# Antibody Fv designs against a RelE/ParE family toxin

The target was a type II toxin-antitoxin system RelE/ParE family toxin from Planctomycetota, possibly a single domain of it.

Target sequence: MSLPVVLGPRAQADLRDAFTWYEQQQAGLGRRCLADIGVTFRHIGLFPQGYQQVEGDVRAAPTHRFPYRVYYRLLANEVYVLGVLPDRTDPRHHQRRLARD

Starting Fv, numbered sequentially along each chain: VH: DVQLQESGPSLVKPSQTLSLTCSVTGDSIGNFIWSWIRKFPGNRLEYMGYVFGEEAMNYNPSLKSRISITRDTSKNQYYLDLNSVTTEDTATYYCANNDLDYWGQGTLVTVSA VL: DIVLTQSPATLSVTPGNSVSLSCRASQSVDNYLHWYQQKSHESPRLLIKAVSERLSGIPSRFSGSGSGTDFTLSINSVETEDFGMYFCQQSNGAHYTFGGGTKLEIK

Here is the predicted structure of the unmutated complex.
């Protein structure tokens, strides 16, 4: 039984940013990037405890084909996605975005 | 540019399921966030929820046990199902994109015996 | 839920005068506060996002300000096409909520 995956408002914005950036590089890449992120959401829903805690109760799951990490918190009845950030981003930038939650 | 159009019944009986369709033109719905919002008599707006593909969603907690938002990429449509409706669900229903800057025209659904 | 309280509920104004509409949040929404206009028989129209970012095509007489919990939409020199409902909406909480609206009407 998979848990529902709930996207917070920053995660929603991150998906738009990822789509826009890759679509500017080549038509169709944005959609493939979001599809890859979607596969990671599905895996998190199936195995919410299967990914490493990276700070407090926040876990991070890497995407497969694109260089992103999905940051999430496991709640009682759902996975709450805090952000979807590129691996190349400055660690201080990731910490700043995640701290708001 | 992106255009959205709601369709579905204008009258639903209490205890039935309200089912609406949003048809999207000008872009593919596949890997994007698409929302449903409703406006009650008396001008109160309520964000109902959204879908991102079939992998993720966010539903208003007050509707969580009754609501489902789904999609069909081959038809470029996404859907709202609201179960066990009452007269309190009478509203104008809108579909919209993730930034809420493109909205459909809205469709009035009346729940009445 | 984050409750957005808009005031006044109704604001009557003579065209050419300036007005300010208030939106107060029950807890901080940072800068994730947006303003919509809805005229009779039309869909809501996004005017300003992220407190102060006016969308393309929105007249410069509309401006937004505020932070945290207190936000204002200002309309300088109101025109007849500006009458209608105005809503604030937040996107900082677990799910989006709208304010109760302010009706801007001709005096």
């Amino acid at each position: 039984m998979s848990l529902p995956v709930v996207l917070g408002p920053r995660a929603q914005a991150d998906l738009r940013d990822a789509f826009t950036w890759y679509e500017q590089q080549q038509a169709g890449l944005g959609r493939r990037c979001l599809a890859d992120i979607g596969v990671t959401f599905r895996h998190i829903g199936l195995f919410p405890q299967g990914y490493q805690q990276v700070e407090g109760d926040v876990r991070a799951a890497p995407t497969h084909r694109f260089p992103y990490r999905v940051y999430y918190r496991l709640l009682a009845n759902e996975v709450y996605v805090l952000g979807v950030l590129p691996d190349r981003t400055d660690p201080r930038h990731h910490q700043r975005r995640l701290a708001r939650d | 540019d992106v255009q959205l159009q709601e369709s579905g019944p204008s009258l639903v009986k209490p205890s039935q399921t309200l089912s609406l369709t949003c048809s999207v033109t000008g872009d593919s719905i596949g890997n994007f966030i698409w929302s449903w919002i409703r406006k009650f008599p008396g001008n109160r707006l309520e964000y109902m929820g959204y879908v991102f593909g079939e992998e993720a969603m966010n539903y208003n907690p007050s509707l969580k046990s009754r609501i489902s938002i789904t999609r069909d990429t081959s038809k470029n449509q996404y859907y709202l199902d609201l179960n066990s409706v009452t007269t309190e669900d009478t509203a104008t229903y809108y579909c919209a994109n993730n930034d809420l800057d493109y909205w459909g025209q809205g469709t009035l659904v009346t729940v009445s015996a | 839920d984050i409750v957005l309280t808009q005031s006044p509920a109704t604001l009557s104004v003579t065209p050419g005068n300036s007005v300010s509409l208030s939106c107060r949040a029950s807890q901080s929404v940072d800068n994730y506060l947006h303003w919509y206009q809805q005229k009779s028989h039309e869909s809501p129209r996004l005017l300003i996002k992220a407190v102060s970012e006016r969308l393309s095509g929105i007249p410069s007489r509309f401006s937004g300000s505020g932070s945290g919990t207190d936000f204002t939409l200002s309309i300088n020199s109101v025109e007849t096409e500006d009458f209608g409902m105005y809503f604030c909406q937040q996107s900082n909480g677990a799910h989006y909520t709208f304010g109760g609206g302010t009706k801007l009407e001709i005096k």

All structures and binding outcomes here were predicted by computation, and none came from an assay.

## Round 1: heavy p.Glu55Lys, light p.Asp30Glu

The starting Fv, the first template, could not be placed reliably on the target, so heavy Glu55 (CDR-H2) and light Asp30 (CDR-L1) had no assignable partners. Reversing the first charge and lengthening the second side chain was expected to reduce affinity. The placement stayed uncertain, leaving no structural explanation.

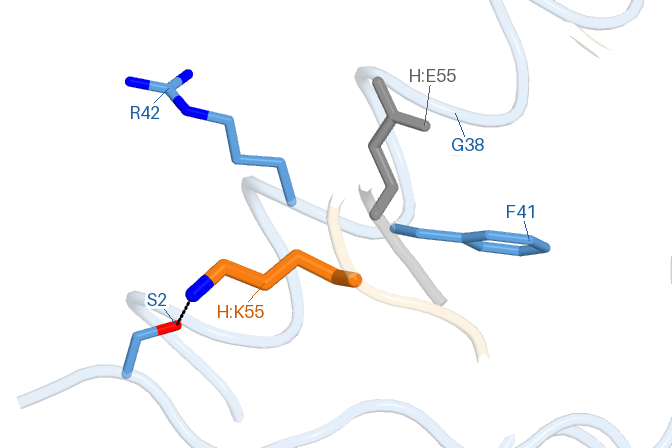
Heavy p.Glu55Lys with target Gly38, Phe41 and Arg42, showing the old side chain in gray, the new in orange and target residues in blue. Only one of the repeated predictions is pictured each time, with dashes for its possible hydrogen bonds; the text counts only contacts that most of the models share.

## Round 2: heavy p.Phe52Met

A flexible methionine replaced heavy Phe52 in CDR-H2, whose contacts were likewise unknown. This change was expected to reduce affinity, and again no dependable complex emerged.

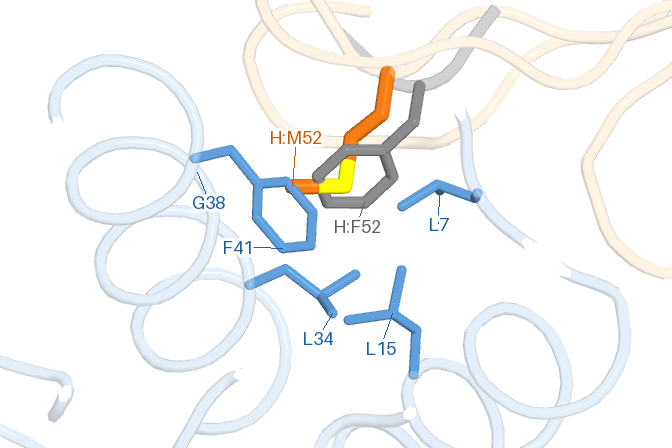
Heavy p.Phe52Met with target Leu7, Leu15 and Phe41.

## Round 3: heavy p.Tyr50Val, light p.Ser91Val

Valine replaced heavy Tyr50 (CDR-H2) and light Ser91 (CDR-L3), neither with known partners. Affinity was expected to fall. Both positions lost a hydroxyl, but with the binding mode unresolved, its role could not be judged.

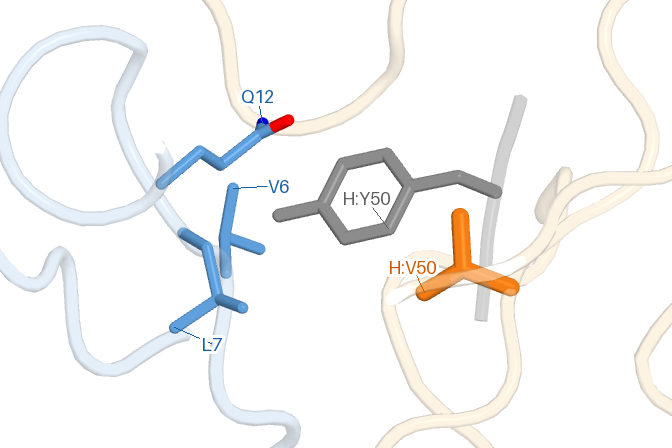
Heavy p.Tyr50Val with target Val6, Leu7 and Gln12.

## Round 4: heavy p.Asn31Tyr, heavy p.Glu55Leu

Heavy Asn31 (CDR-H1) and Glu55, still without defined contacts, became more hydrophobic. The pair was expected to reduce affinity, and the Fv found no convincing position.

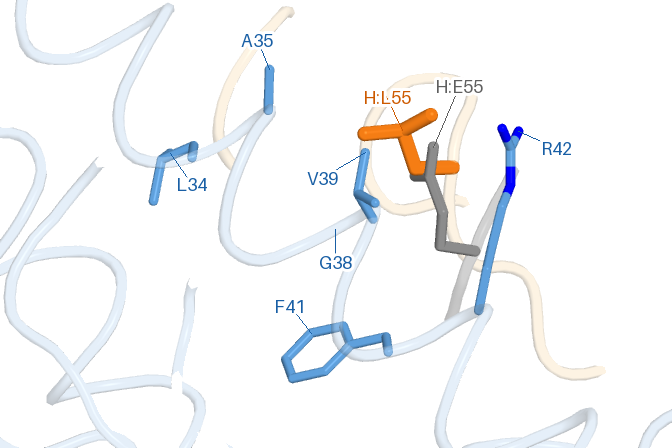
Heavy p.Glu55Leu with target Gly38, Phe41 and Arg42.

## Round 5: heavy p.Ile33His, light p.Ala94Met

Heavy Ile33 (CDR-H1) became polar and light Ala94 (CDR-L3) larger, with no contacts established for either. Lower affinity was expected. The orientation remained too uncertain to say why, and the starting Fv was still the template.

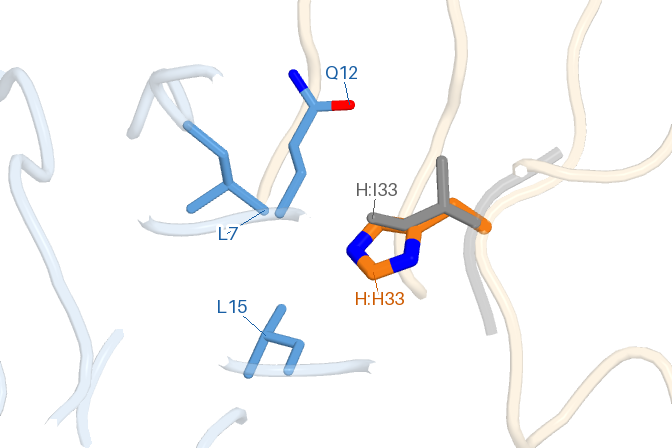
Heavy p.Ile33His with target Leu7, Gln12 and Leu15.

## Round 6: heavy p.Asn98Gln

Heavy Asn98 in CDR-H3, which had no known partner, was lengthened by one methylene. The change was expected to enhance affinity and entered the template. A credible complex appeared, with heavy Gln98 hydrogen-bonded to the backbone of target Gln12. The extra reach probably let the amide anchor the loop against that helix.

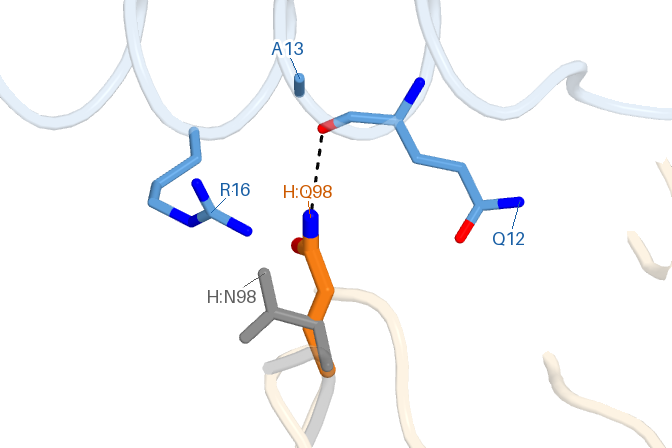
Heavy p.Asn98Gln with target Gln12, Ala13 and Arg16.

## Round 7: heavy p.Met57Phe, light p.Asn92Asp, light p.Tyr96Lys

Heavy Met57 (CDR-H2) paired with target Val5 through a backbone hydrogen bond. In CDR-L3, light Asn92 grazed target Pro9 and light Tyr96 hydrogen-bonded to target Gln12. Together, their replacements were expected to enhance affinity, and all were kept.

Heavy Phe57 preserved the backbone bond and rested against target Pro4, light Lys96 still bonded to target Gln12, and light Asp92 brushed target Pro9 and Arg10. Elsewhere, heavy Ser28 gained a backbone hydrogen bond with target Arg31, heavy Glu55 met target Arg42, and light Asp30 formed a salt bridge with target Arg100. Ring-to-proline packing and an acid near arginines may both have helped, though neither was isolated.

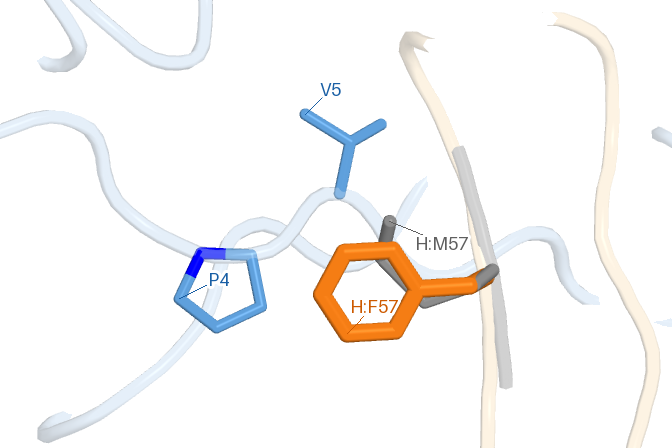
Heavy p.Met57Phe with target Pro4 and Val5.

## Round 8: heavy p.Asp27Tyr, light p.Ala94Pro

Heavy Asp27 (CDR-H1) formed a salt bridge with target Arg31, while light Ala94 just reached target Tyr80. Enhanced affinity was expected from the pair, which joined the template. Heavy Tyr27 lay against target Arg31, and light Pro94 skimmed target Pro9 and Tyr80. The salt bridge was apparently dispensable, but the gain could also have come from proline stiffening CDR-L3.

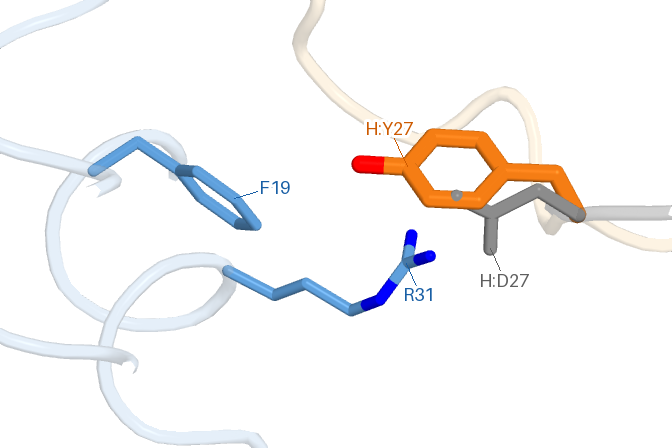
Heavy p.Asp27Tyr with target Phe19 and Arg31.

## Round 9: heavy p.Phe32Gly, light p.Asn31Ser, light p.His95Asn

Heavy Phe32 (CDR-H1) nestled among target Phe19, Arg31 and Leu34, whereas light Asn31 (CDR-L1) and His95 (CDR-L3) had no lasting contacts. The set was expected to reduce affinity. Heavy Gly32 only grazed target Leu34, and heavy Tyr27 and Ser28 let go of target Arg31. As the new light residues also stayed clear of the target, losing the ring was the likeliest cause.

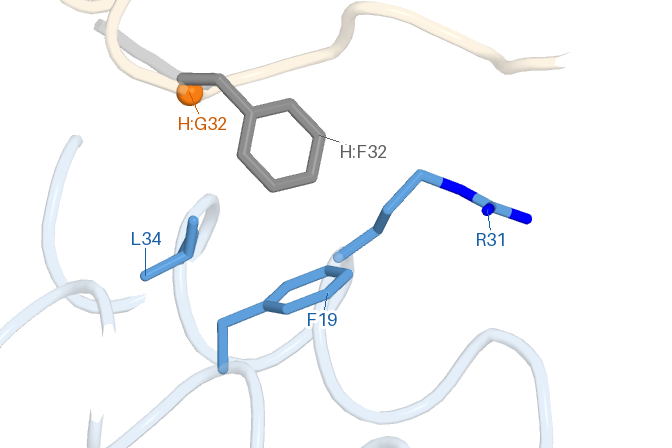
Heavy p.Phe32Gly with target Phe19, Arg31 and Leu34.

## Round 10: heavy p.Tyr27Arg, light p.Gly93Ser, light p.Lys96Phe

Heavy Tyr27 leaned on target Arg31, light Gly93 (CDR-L3) brushed target Pro9, and light Lys96 bonded to target Gln12. These changes were expected to reduce affinity sharply.

Heavy Arg27 and Ser28 disengaged from target Arg31, plausibly through repulsion between the arginines. Light Phe96 could not hydrogen-bond to target Gln12 as tyrosine and lysine had, while light Ser93 still brushed target Pro9. New contacts, from light Tyr32 to target Arg10 and light Pro94 to target Val6 and Tyr80, did not compensate.

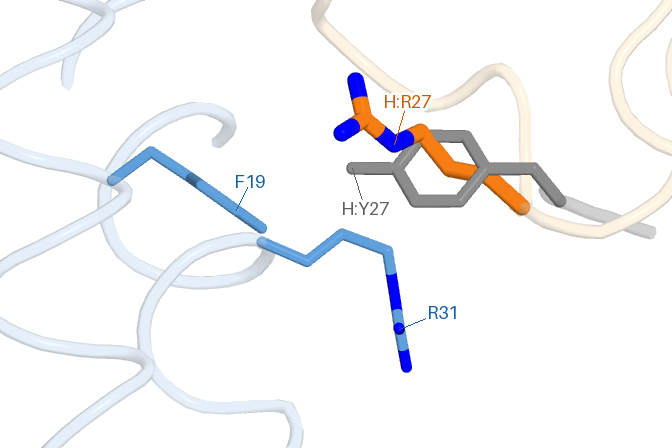
Heavy p.Tyr27Arg with target Phe19 and Arg31.

## Round 11: heavy p.Gln98Asn, light p.Gly93Asn

Heavy Gln98 held the backbone of target Gln12, and light Gly93 sat at the edge of target Pro9. Asparagine at both was expected to reduce affinity. Heavy Asn98 bonded to target Gln12, but no longer to its backbone, and light Asn93 lost touch. Light Pro94 settled against target Val6 and Tyr80, while heavy Tyr27, Ser28 and Phe32 left target Arg31. As in round 6, the longer amide seemed preferable, although the light change may have contributed.

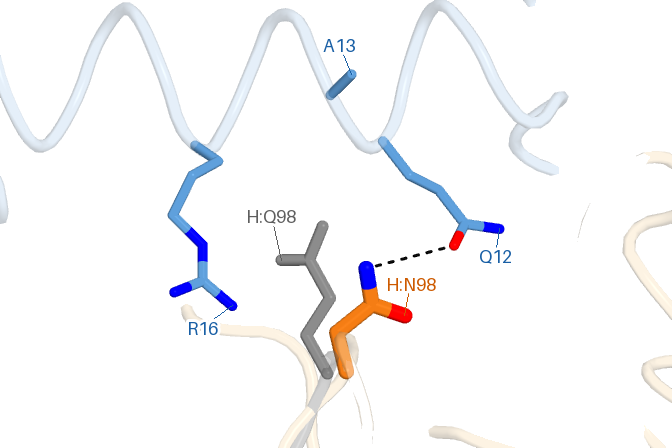
Heavy p.Gln98Asn with target Gln12, Ala13 and Arg16.

## Round 12: heavy p.Gly53Thr, heavy p.Leu100Phe

Neither heavy Gly53 (CDR-H2) nor Leu100 (CDR-H3) made persistent contact with the target. Enlarging both was expected to enhance affinity greatly, and this variant became the template.

The new side chains also stayed off the target. Heavy Glu55 gained a backbone hydrogen bond with target Val5, and light Tyr32 met target Arg10. Packing was lost between heavy Asn31, Phe52 and Ala56 and target Ala35, Leu34 and Leu7, respectively. An indirect effect on loop shape was plausible, but the contacts did not explain so large a gain.

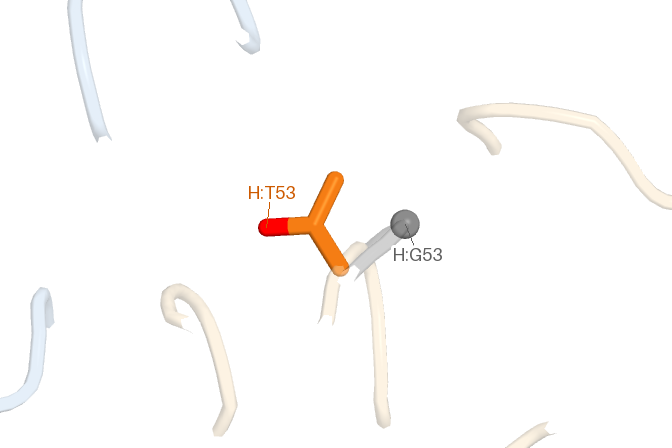
Heavy p.Gly53Thr, with no target residue close enough to draw.

## Round 13: heavy p.Tyr27Leu

Leucine replaced heavy Tyr27, which lay along target Arg31. Affinity was expected to stay about the same, and the template kept tyrosine. Heavy Leu27 hardly reached target Arg31, while heavy Asn31 regained target Ala35. The ring therefore seemed inessential.

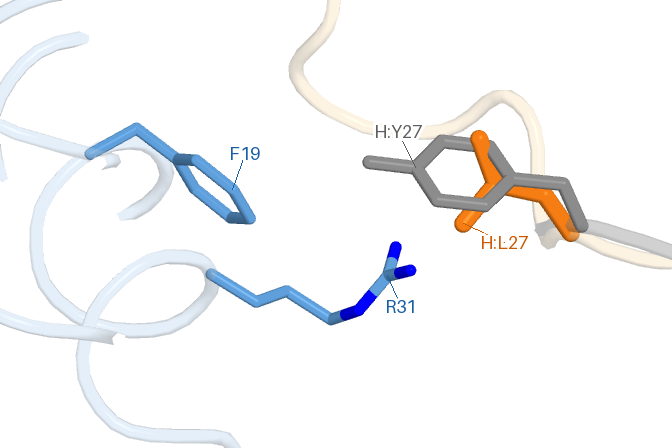
Heavy p.Tyr27Leu with target Phe19 and Arg31.

## Round 14: heavy p.Tyr50Glu, heavy p.Asp99Asn

Heavy Tyr50 covered target Leu7 and hydrogen-bonded to its backbone, and heavy Asp99 (CDR-H3) formed a salt bridge with target Arg16. A large reduction in affinity was expected from the pair. The Fv shifted: heavy Glu50 bonded to target Gln12 instead, heavy Asn99 only grazed target Arg16, and heavy Phe52 regained target Leu34. Either abandoned anchor could have accounted for the loss.

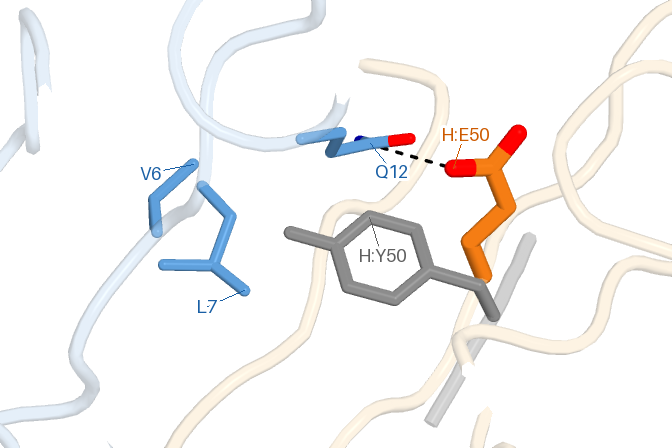
Heavy p.Tyr50Glu with target Val6, Leu7 and Gln12.

## Round 15: heavy p.Glu55Asp, heavy p.Phe57Arg, light p.Asp92Ser

Heavy Glu55 and Phe57 both paired with the backbone of target Val5, and they contacted target Arg42 and Pro4, respectively. Light Asp92 by now formed salt bridges with target Arg10 and Arg100. Their replacements were expected to reduce affinity.

Heavy Asp55 kept its contacts, while heavy Arg57 retained the backbone bond but lost target Pro4. Light Ser92 merely brushed target Pro9, and light Lys96 released target Gln12. Since the backbone pairing survived, lost side-chain interactions probably mattered more.

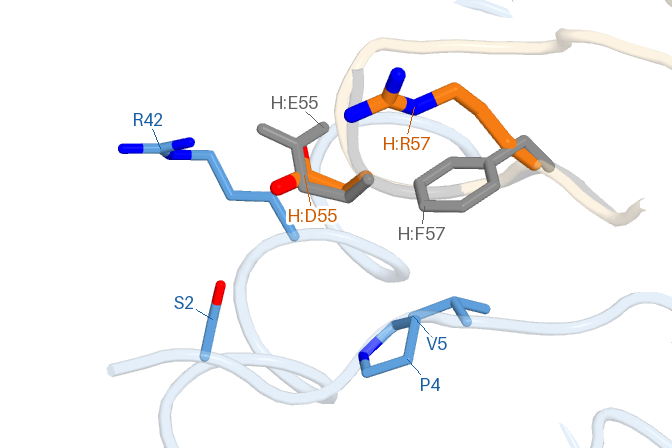
Heavy p.Glu55Asp and p.Phe57Arg with target Pro4, Val5 and Arg42.

## Round 16: heavy p.Phe52Tyr

A hydroxyl was added to heavy Phe52, which sat among target Leu7, Leu15 and Phe41. This was expected to reduce affinity. Heavy Tyr52 kept that packing and even hydrogen-bonded to the backbone of target Leu34. The bond perhaps failed to repay the cost of stripping water from a hydroxyl in nonpolar surroundings.

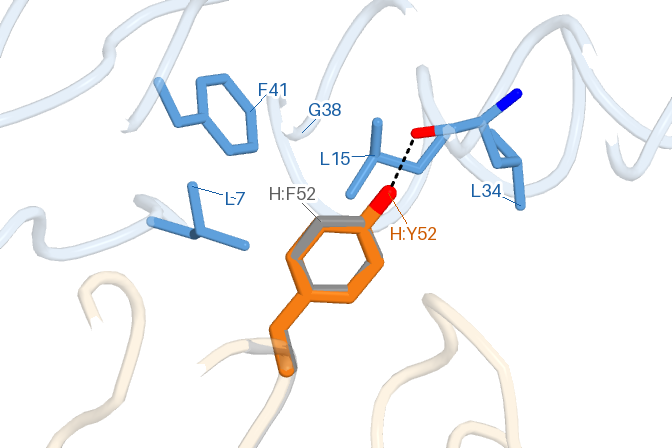
Heavy p.Phe52Tyr with target Leu7, Leu15, Leu34 and Phe41.

## Round 17: heavy p.Ile33Tyr, heavy p.Phe52Arg

Heavy Ile33 pressed against target Gln12, and heavy Phe52 occupied its hydrophobic site. The two changes were expected to reduce affinity steeply. The Fv could no longer be placed reliably. A charge among nonpolar residues or crowding at heavy position 33 could have been responsible.

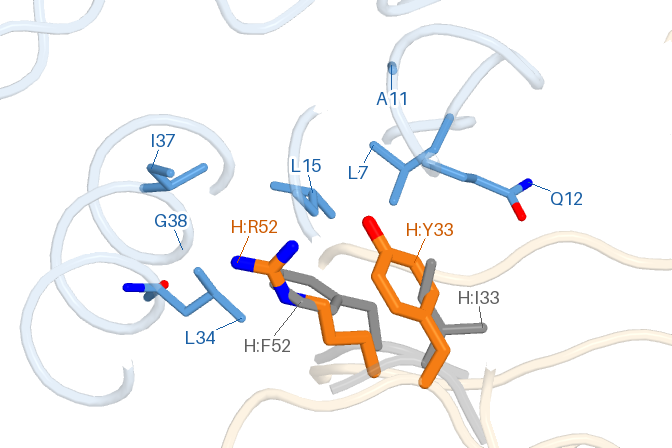
Heavy p.Phe52Arg and p.Ile33Tyr, overlaid on the template's pose, with target Leu7, Gln12, Leu15 and Leu34.

## The final design and what the target favored

The round 12 template was the best overall, with a confidently modelled interface and far higher expected affinity than the start. It carried heavy p.Asp27Tyr, p.Gly53Thr, p.Met57Phe, p.Asn98Gln and p.Leu100Phe, with light p.Asn92Asp, p.Ala94Pro and p.Tyr96Lys.

Final sequence: VH: DVQLQESGPSLVKPSQTLSLTCSVTGYSIGNFIWSWIRKFPGNRLEYMGYVFTEEAFNYNPSLKSRISITRDTSKNQYYLDLNSVTTEDTATYYCANQDFDYWGQGTLVTVSA VL: DIVLTQSPATLSVTPGNSVSLSCRASQSVDNYLHWYQQKSHESPRLLIKAVSERLSGIPSRFSGSGSGTDFTLSINSVETEDFGMYFCQQSDGPHKTFGGGTKLEIK

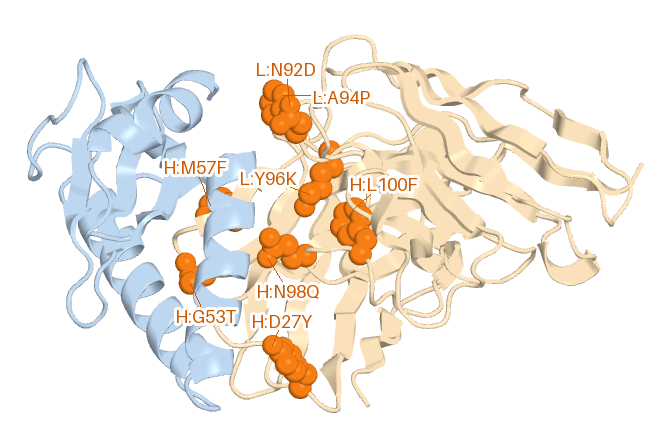
The final complex, with the target pale blue, the Fv pale orange and side chains differing from the start as orange spheres.

The predictions favored aromatic side chains on the target's nonpolar surfaces: heavy Phe52 at target Leu7, Leu15 and Phe41, heavy Tyr50 at target Leu7, heavy Phe32 at target Phe19 and Leu34, and heavy Phe57 at target Pro4. Heavy residues 55 and 57 also paired with the target strand at Val5 through their backbones.

Around this core, the models favored heavy Gln98 and a hydrogen-bond donor at light 96 for target Gln12. Acids suited the arginines, with heavy Asp99 at target Arg16 and light Asp92 at target Arg10 and Arg100, while heavy framework Lys64 met target Glu78. Heavy Thr53 and Phe100 were worth keeping together, and heavy 27 accepted tyrosine or leucine.

The predictions argued against methionine or tyrosine at heavy 52. Less directly, because these changes came in groups, they also disfavored arginine at heavy 27, 52 or 57, removing the rings at heavy 32 or 50, replacing heavy Ile33, and neutralizing heavy Asp99 or light Asp92.